User: The target is a HIT domain-containing protein, and the site poses a mixed chemical problem: acidic and basic side chains lie among hydrophobic ones and exposed backbone. How does an antibody Fv match all of these?

Target: MNNKCIFCSIIKGESPANFIYRDEDFVVFHNIKPSAPVHVLMVPVEHIESVNELKEHNVGVVSRMILKSKEIAEELGIKDSGYKLVINVGSGAGQVIFHLHIHLIGGWSKS

Starting design: VH: EVQLVQSGAEVKKPGSSVKVSCKASGGTFRNYLISWVRQAPGQGLEWMGVIDPLFGTTNYAQKFQGRVTITADESTSTAYMELSSLRSEDTAVYYCARVPLKPSSGRLSYWGQGTLVTVSS VL: NFMLTQPHSVSESPGKTVTISCTRSSGSIDGKDVQWYQQRPGSAPTTVIYEYDKRPSGVPDRFSGSIDSSSNSASLTISGLKTEDEADYYCQSFAIVGYIQVFGGGTKLTVL

Modelled complex:
């Protein structure tokens, strides 16, 4: 665990978040600064700084988050309108919190 | 050993409230969700709501929204369900149950013994 | 969200096989977890099937679960029926957002 990481603090229950899903491997909560009508973050419980730090023993959480994202998108009403799964890797690509996370983004008004 | 022990049976008048406790032992309280389910005499199981004790977040069945409040006290490893504005139709056995946080299956893995609440005039 | 529909009752003789259905009203049942609970009079429910086809430790292998995509249903099958299997049986599933639990209406199994 990283004592300075806000996502680790959220996962421990030490900082608030608007949660929609939790299991033993990852959590899902609303982004506090959404960039779309639906913007949630999917965050592993294990502190992994980025995709660059994934290893064979912990890469499986990413596949489970991706698989779960389609059920979450369906329940949030964005399955048919479409959604993005975004992983920012490194500060040059806009990663601000160095705890691996997937943005699930959608809900734009489009046909 | 996992155990959920509920408070004892209650007799209540219409219009009053009841608060049922559910004390958990055998595990770390914040690592499970607590779900509440009731069963009226001769009827099926009816989900009332759930709490995540770690985050304090709750979700309630639409039927009970506005009348039910579920809380948790981590220091005592106890969840509570309070149902207000009681009616005779609220006569039921009230159960708490643990929901494991493995890739979530939604199963109710351990059940309390049940608390009979009787609402009569 | 969705509803789960079960037959109100089923009956069968000792030694025979019974199947209890659980039909999902909306959304595909494929890839969903479905639990089955047994409840004897005066007792809390106990799990006989979880994750649609798995048995907890101590549950006999004559209890089995399955999914049928064409009917959008789950099934509990009890073979070699015994009189002690007489109970109420409930299926249960959930919506993952918000952990919304959904129970079937229950099925009374009578063993004649």
């Amino acid at each position: 665990m990283n004592n300075k990481c806000i996502f680790c603090s959220i996962i421990k229950g030490e900082s608030p978040a608007n949660f929609i899903y939790r299991d033993e491997d990852f959590v899902v909560f609303h982004n506090i600064k959404p960039s779309a009508p639906v913007h949630v973050l999917m965050v592993p419980v294990e502190h992994i700084e980025s995709v660059n730090e994934l290893k064979e023993h912990n890469v499986g959480v990413v596949s489970r988050m991706i698989l779960k994202s389609k059920e979450i998108a369906e329940e949030l009403g964005i399955k048919d309108s479409g959604y993005k799964l975004v992983i920012n890797v490194g500060s040059g690509a806009g990663q601000v919190i160095f705890h691996l996370h997937i943005h699930l983004i959608g809900g734009w008004s489009k046909s | 050993e996992v155990q959920l022990v509920q408070s004892g049976a209650e007799v209540k008048k219409p219009g009053s409230s009841v608060k049922v406790s559910c004390k958990a032992s055998g595990g770390t309280f914040r690592n499970y969700l607590i779900s509440w389910v009731r069963q009226a005499p001769g009827q099926g199981l009816e989900w009332m709501g759930v709490i995540d004790p770690l985050f304090g977040t709750t979700n309630y069945a639409q039927k009970f929204q506005g009348r039910v409040t579920i809380t948790a006290d981590e220091s005592t490893s106890t969840a509570y369900m309070e149902l207000s504005s009681l009616r005779s139709e609220d006569t039921a056995v009230y159960y708490c149950a643990r929901v494991p946080l493995k890739p979530s299956s939604g199963r109710l893995s351990y059940w309390g013994q049940g608390t009979l609440v009787t609402v009569s005039s | 969200n969705f509803m789960l529909t079960q037959p109100h009752s089923v009956s069968e003789s000792p030694g025979k096989t019974v199947t209890i259905s659980c039909t999902r009203s909306s959304g595909s049942i494929d890839g969903k977890d479905v639990q089955w609970y047994q409840q004897r009079p005066g007792s809390a429910p106990t799990t006989v099937i979880y994750e649609y086809d798995k048995r907890p430790s101590g549950v006999p292998d004559r209890f089995s679960g399955s999914i049928d995509s064409s009917s959008n249903s789950a099934s509990l099958t009890i073979s070699g029926l015994k009189t002690e299997d007489e109970a109420d049986y409930y299926c249960q599933s959930f919506a993952i957002v918000g952990y919304i639990q959904v129970f079937g209406g229950g099925t009374k199994l009578t063993v004649l």

Advisor: The starting design divides the work between its heavy chain (HC) and light chain (LC). HC CDR2 gathers around target R22, HC CDR3 reaches the loop at target E24, and LC CDR3 lies between the strand at target I20 and the helix at target E75. Numbering is sequential along each chain. All structures and effects here are computed, with none measured by experiment. Each design builds on the baseline, the best design so far.

User: What happens with F to G at HC position 55 and K to D at LC position 32?

Advisor: Computed binding goes down. HC F55 rests against target I11, G13, F19 and R22, while LC K32 only grazes target E71. Glycine has no side chain to replace that packing, a plausible cause, but the variant cannot be placed reliably and either substitution could be responsible.

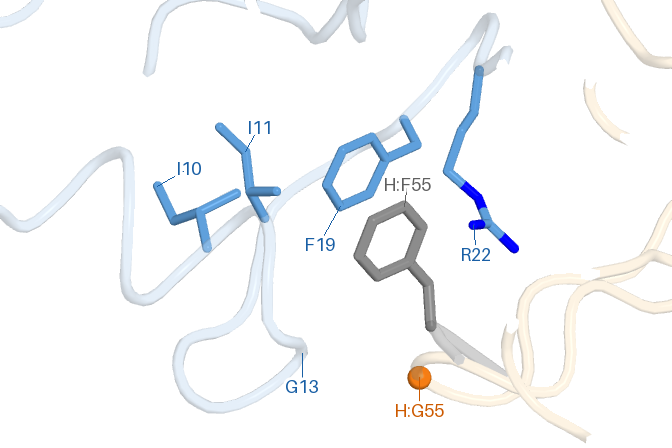
F to G at HC position 55, overlaid on the earlier pose near target I11, F19 and R22, with the old side chain gray, the new orange and the target blue. The close-ups each come from a single predicted structure, whose polar contacts are dashed; the text counts only contacts that most of the models share.

User: And L to K at HC position 101, with V to I at LC position 97?

Advisor: This pair is expected to hurt badly. HC L101 lies against target R22, and LC V97 fits among target I20, I72 and E75. Lysine might repel the arginine, or isoleucine might crowd its neighbours, but without a dependable pose both are guesses.

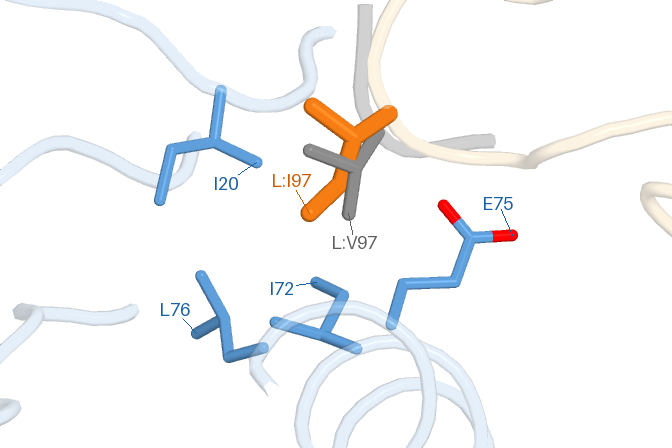
V to I at LC position 97, with target I20, I72, E75 and L76.

User: What about V to I at HC position 99 and A to L at LC position 95?

Advisor: Computed binding goes up, and both enter the baseline. LC A95 scarcely reaches target E75, whereas the longer leucine packs against it. HC position 99 makes no lasting target contact either way. The added packing may explain the gain, though neither substitution is tested alone.

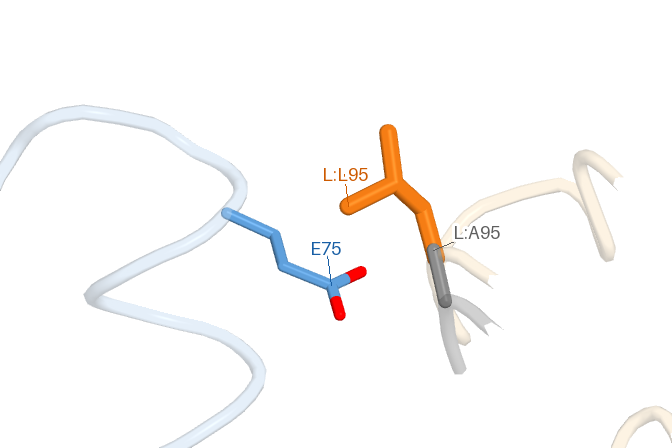
A to L at LC position 95, with target E75.

User: How about L to V at HC position 101 and S to F at HC position 104?

Advisor: Computed binding holds level, so neither is kept. Valine gives up leucine's packing against target R22 and D23 and makes a backbone hydrogen bond with target E24. Phenylalanine meets target Y21, where the baseline's serine has no steady partner. Gains and losses may cancel.

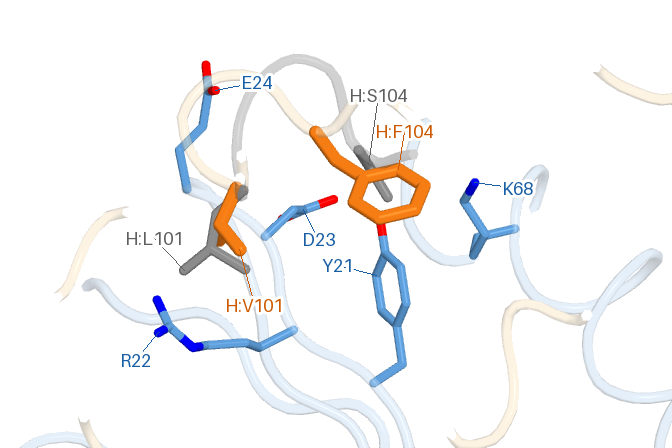
L to V at HC position 101 and S to F at HC position 104, with target Y21, R22, D23 and E24.

User: What does F to Y at HC position 55 do?

Advisor: It is expected to help, and joins the baseline. The ring still covers target G13, F19 and R22, and now also touches target I11 and hydrogen bonds to its backbone. The hydroxyl apparently adds a polar anchor without sacrificing aromatic packing.

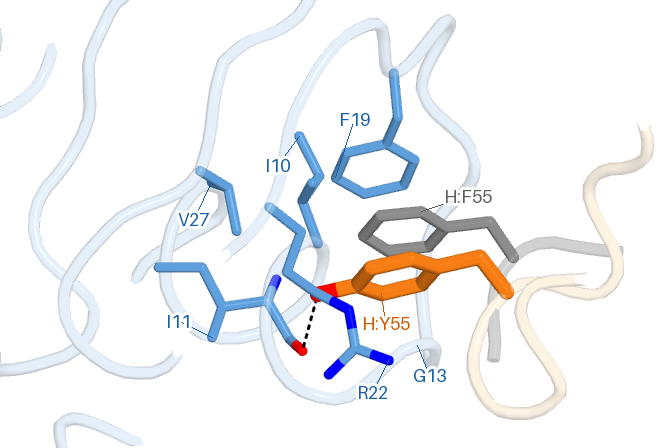
F to Y at HC position 55, with target I11, G13, F19 and R22.

User: And K to R at HC position 102?

Advisor: Computed binding is essentially unchanged, and lysine stays. Arginine turns a glancing contact with target E24 into a salt bridge. The cost of pulling both charges away from water may offset their attraction.

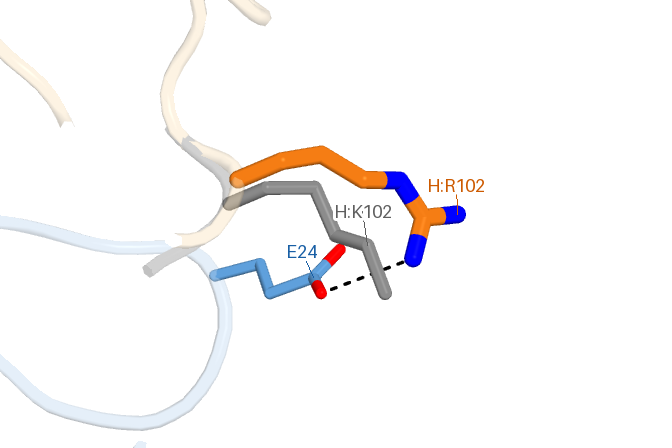
K to R at HC position 102, with target E24.

User: What about S to P at HC position 109 and Y to H at LC position 99?

Advisor: Computed binding goes up, making this design the baseline. Like tyrosine, histidine lies against target Y21 and hydrogen bonds to the target R22 backbone. HC position 109 has no steady target contact before or after. Elsewhere, target E24 gains a salt bridge with HC R107 and switches its backbone bond from HC L101 to HC K102, while LC K32 loses a salt bridge with target E74. Proline may reshape HC CDR3, but the credit belongs to the pair.

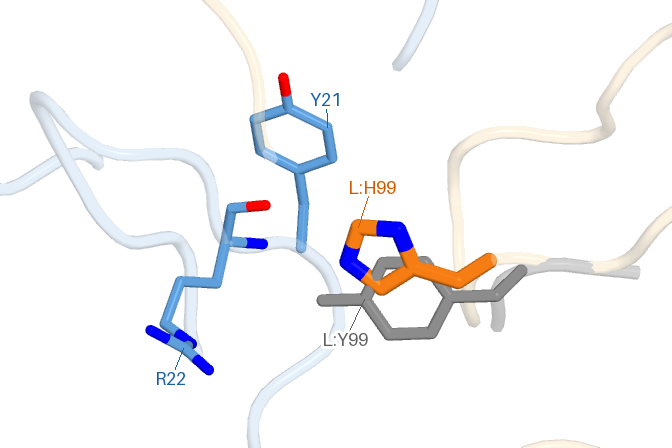
Y to H at LC position 99, with target Y21 and R22.

User: How does L to D at HC position 101 fare?

Advisor: Computed binding goes down sharply. Leucine packs against target R22 and D23, but aspartate only brushes target Y21. Despite new contacts elsewhere, the backbone bond from HC K102 to target E24 disappears, as does the bond from LC H99 to target R22. A carboxylate probably suits neither leucine's packing role nor the acidic loop nearby.

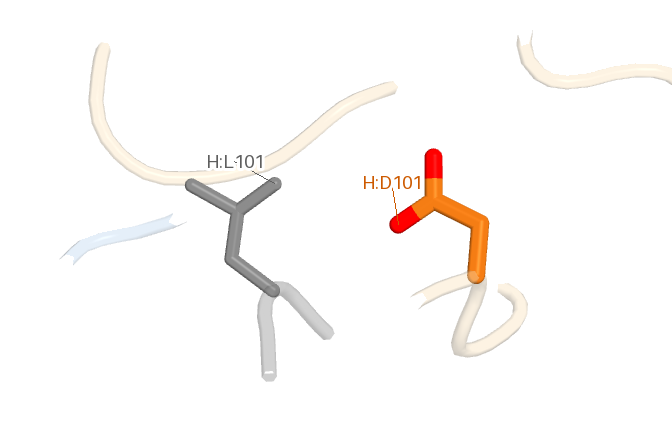
L to D at HC position 101, with the old binder overlaid on the new pose.

User: And L to Y at LC position 95?

Advisor: It is expected to make little difference, so leucine remains. Both residues pack against target E75, and tyrosine's extra hydrogen bond to that residue's backbone brings no evident benefit.

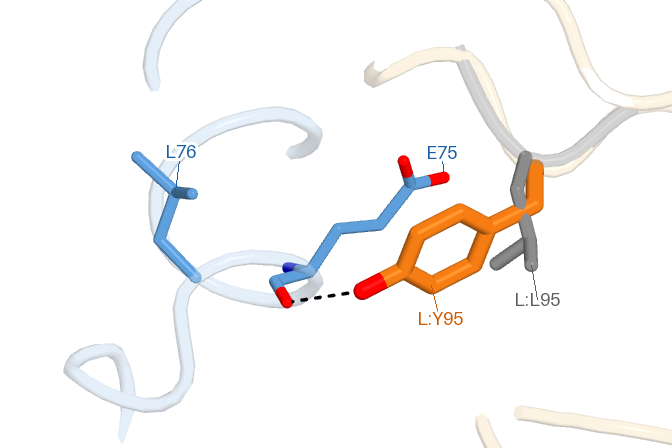
L to Y at LC position 95, with target E75 and L76.

User: What of L to F at HC position 33 with Y to E at HC position 55?

Advisor: Together they are expected to hurt. Glutamate keeps contact with target F19 and bonds to the target A17 backbone, but loses tyrosine's contacts with target I11, G13 and R22. HC position 33 goes from no steady contact to grazing target R22. Losing the tyrosine ring is the likelier cause, though it is not isolated.

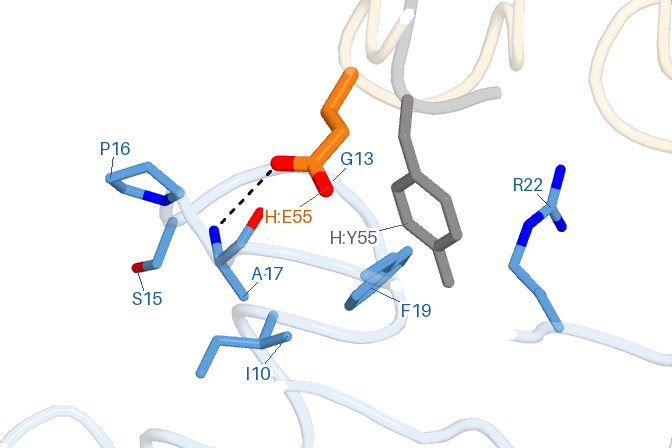
Y to E at HC position 55, with target G13, A17, F19 and R22.

User: And R to F at HC position 107, with H to Q at LC position 99?

Advisor: Computed binding goes down. Glutamine preserves histidine's contacts with target Y21 and R22. Phenylalanine cannot keep the salt bridge to target E24, and HC K102 loses its backbone bond there too. That suggests the trouble lies at the acidic loop, without clearing glutamine.

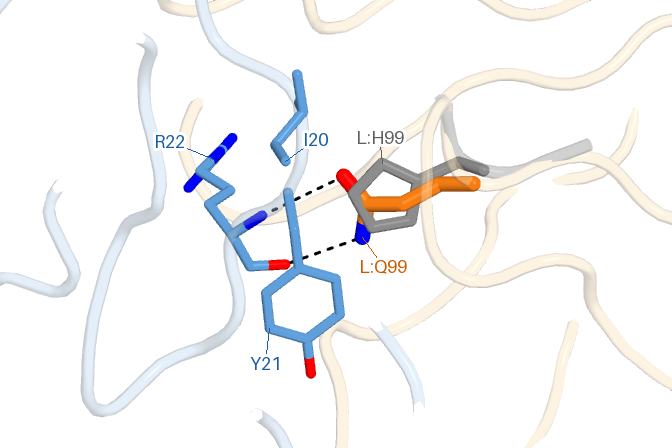
H to Q at LC position 99, with target I20, Y21 and R22.

User: What follows from D to G at HC position 52 and S to D at HC position 104?

Advisor: The pair is expected to hurt greatly. Glycine removes the salt bridge to target R22, while HC position 104 has no lasting contact either way. HC T57 picks up a hydrogen bond to that arginine, but HC R30 loses one, and HC Y55 loses its bond to target I11. The salt bridge may organise this whole patch.

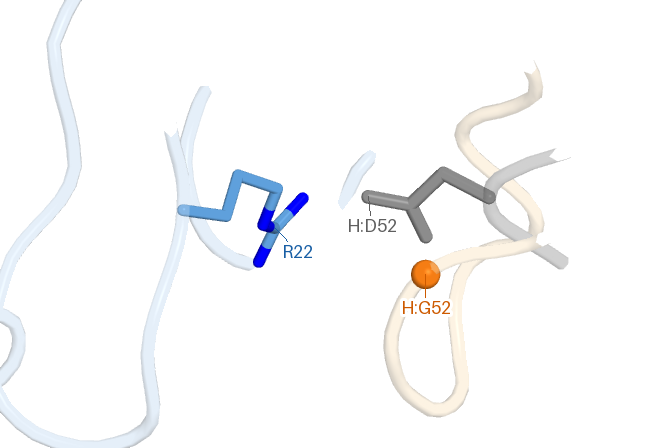
D to G at HC position 52, with target R22.

User: How about H to V at LC position 99?

Advisor: Computed binding goes down steeply. Valine keeps neither the packing against target Y21 nor the hydrogen bond to the target R22 backbone, and LC V97 slips off target I72. Tyrosine, histidine and glutamine all make both contacts, so reach and a polar group seem important.

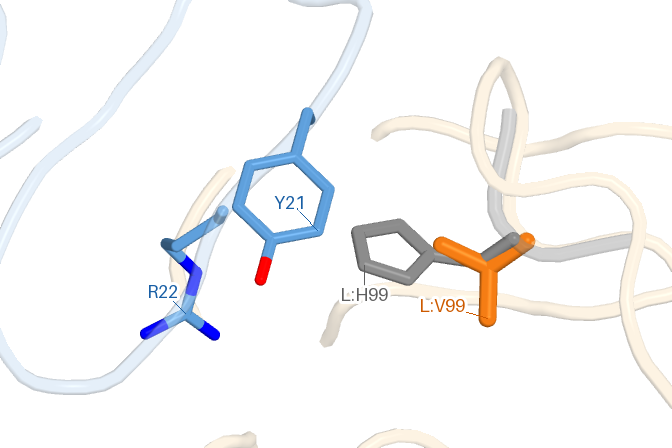
H to V at LC position 99, with target Y21 and R22.

User: And Y to K at HC position 55, with F to H at LC position 94?

Advisor: These are expected to hurt severely. Lysine still bonds to the target I11 backbone and touches target R22, but stops packing against target I11, G13 and F19. LC position 94 loses its faint contact with target E75. The hydrogen bond seems insufficient without the ring, although histidine may share the blame.

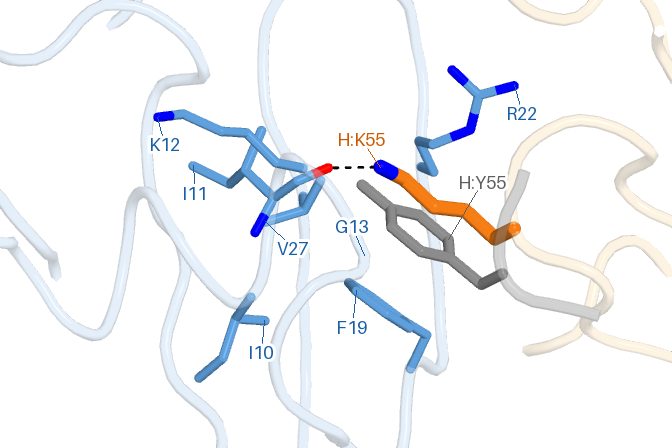
Y to K at HC position 55, with target I11, G13, F19 and R22.

User: What does D to L at HC position 52 do?

Advisor: Computed binding goes down by a wide margin. Leucine touches target R22 but cannot pair with its charge. HC R30 loses its hydrogen bond to that arginine, HC L54 its packing there, and HC Y55 its bond to target I11. This single substitution suggests that hydrophobic contact cannot replace the salt bridge.

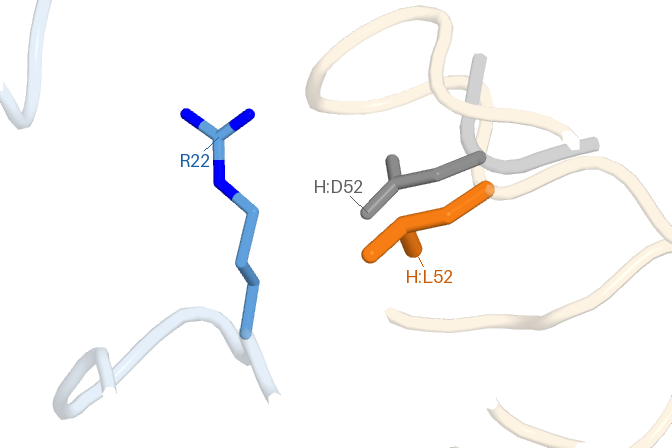
D to L at HC position 52 near target R22, with the old binder overlaid on the new pose.

User: Which design is best overall?

Advisor: It is the baseline carrying HC Y55, I99 and P109 with LC L95 and H99. Its computed binding is far above the start's, and its interface is predicted with confidence.

Final design: VH: EVQLVQSGAEVKKPGSSVKVSCKASGGTFRNYLISWVRQAPGQGLEWMGVIDPLYGTTNYAQKFQGRVTITADESTSTAYMELSSLRSEDTAVYYCARIPLKPSSGRLPYWGQGTLVTVSS VL: NFMLTQPHSVSESPGKTVTISCTRSSGSIDGKDVQWYQQRPGSAPTTVIYEYDKRPSGVPDRFSGSIDSSSNSASLTISGLKTEDEADYYCQSFLIVGHIQVFGGGTKLTVL

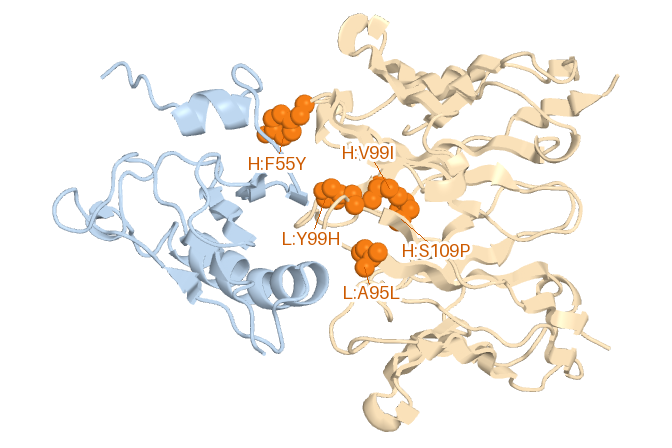
The final complex, with the target pale blue, the binder pale orange and side chains that differ from the start as orange spheres.

User: So what does this target want from a binder?

Advisor: The predictions favor surrounding target R22, with aspartate at HC position 52 for its charge and nonpolar side chains at HC positions 54 and 101. At HC position 55 they prefer tyrosine, which combines ring packing with a bond to target backbone. Target E24 appears well served by HC R107 and the HC K102 backbone.

On the other side, they favor a long polar side chain such as histidine at LC position 99, and leucine or tyrosine at LC position 95 to reach target E75. Hydrophobic LC I96 and V97 cover the target helix, while LC G98 pairs with the target I20 backbone.

They argue against removing the acid at HC position 52, putting a charge at HC position 101, losing the ring at HC position 55, or making LC position 99 short and nonpolar. An extra hydrogen bond or salt bridge does not always raise computed binding.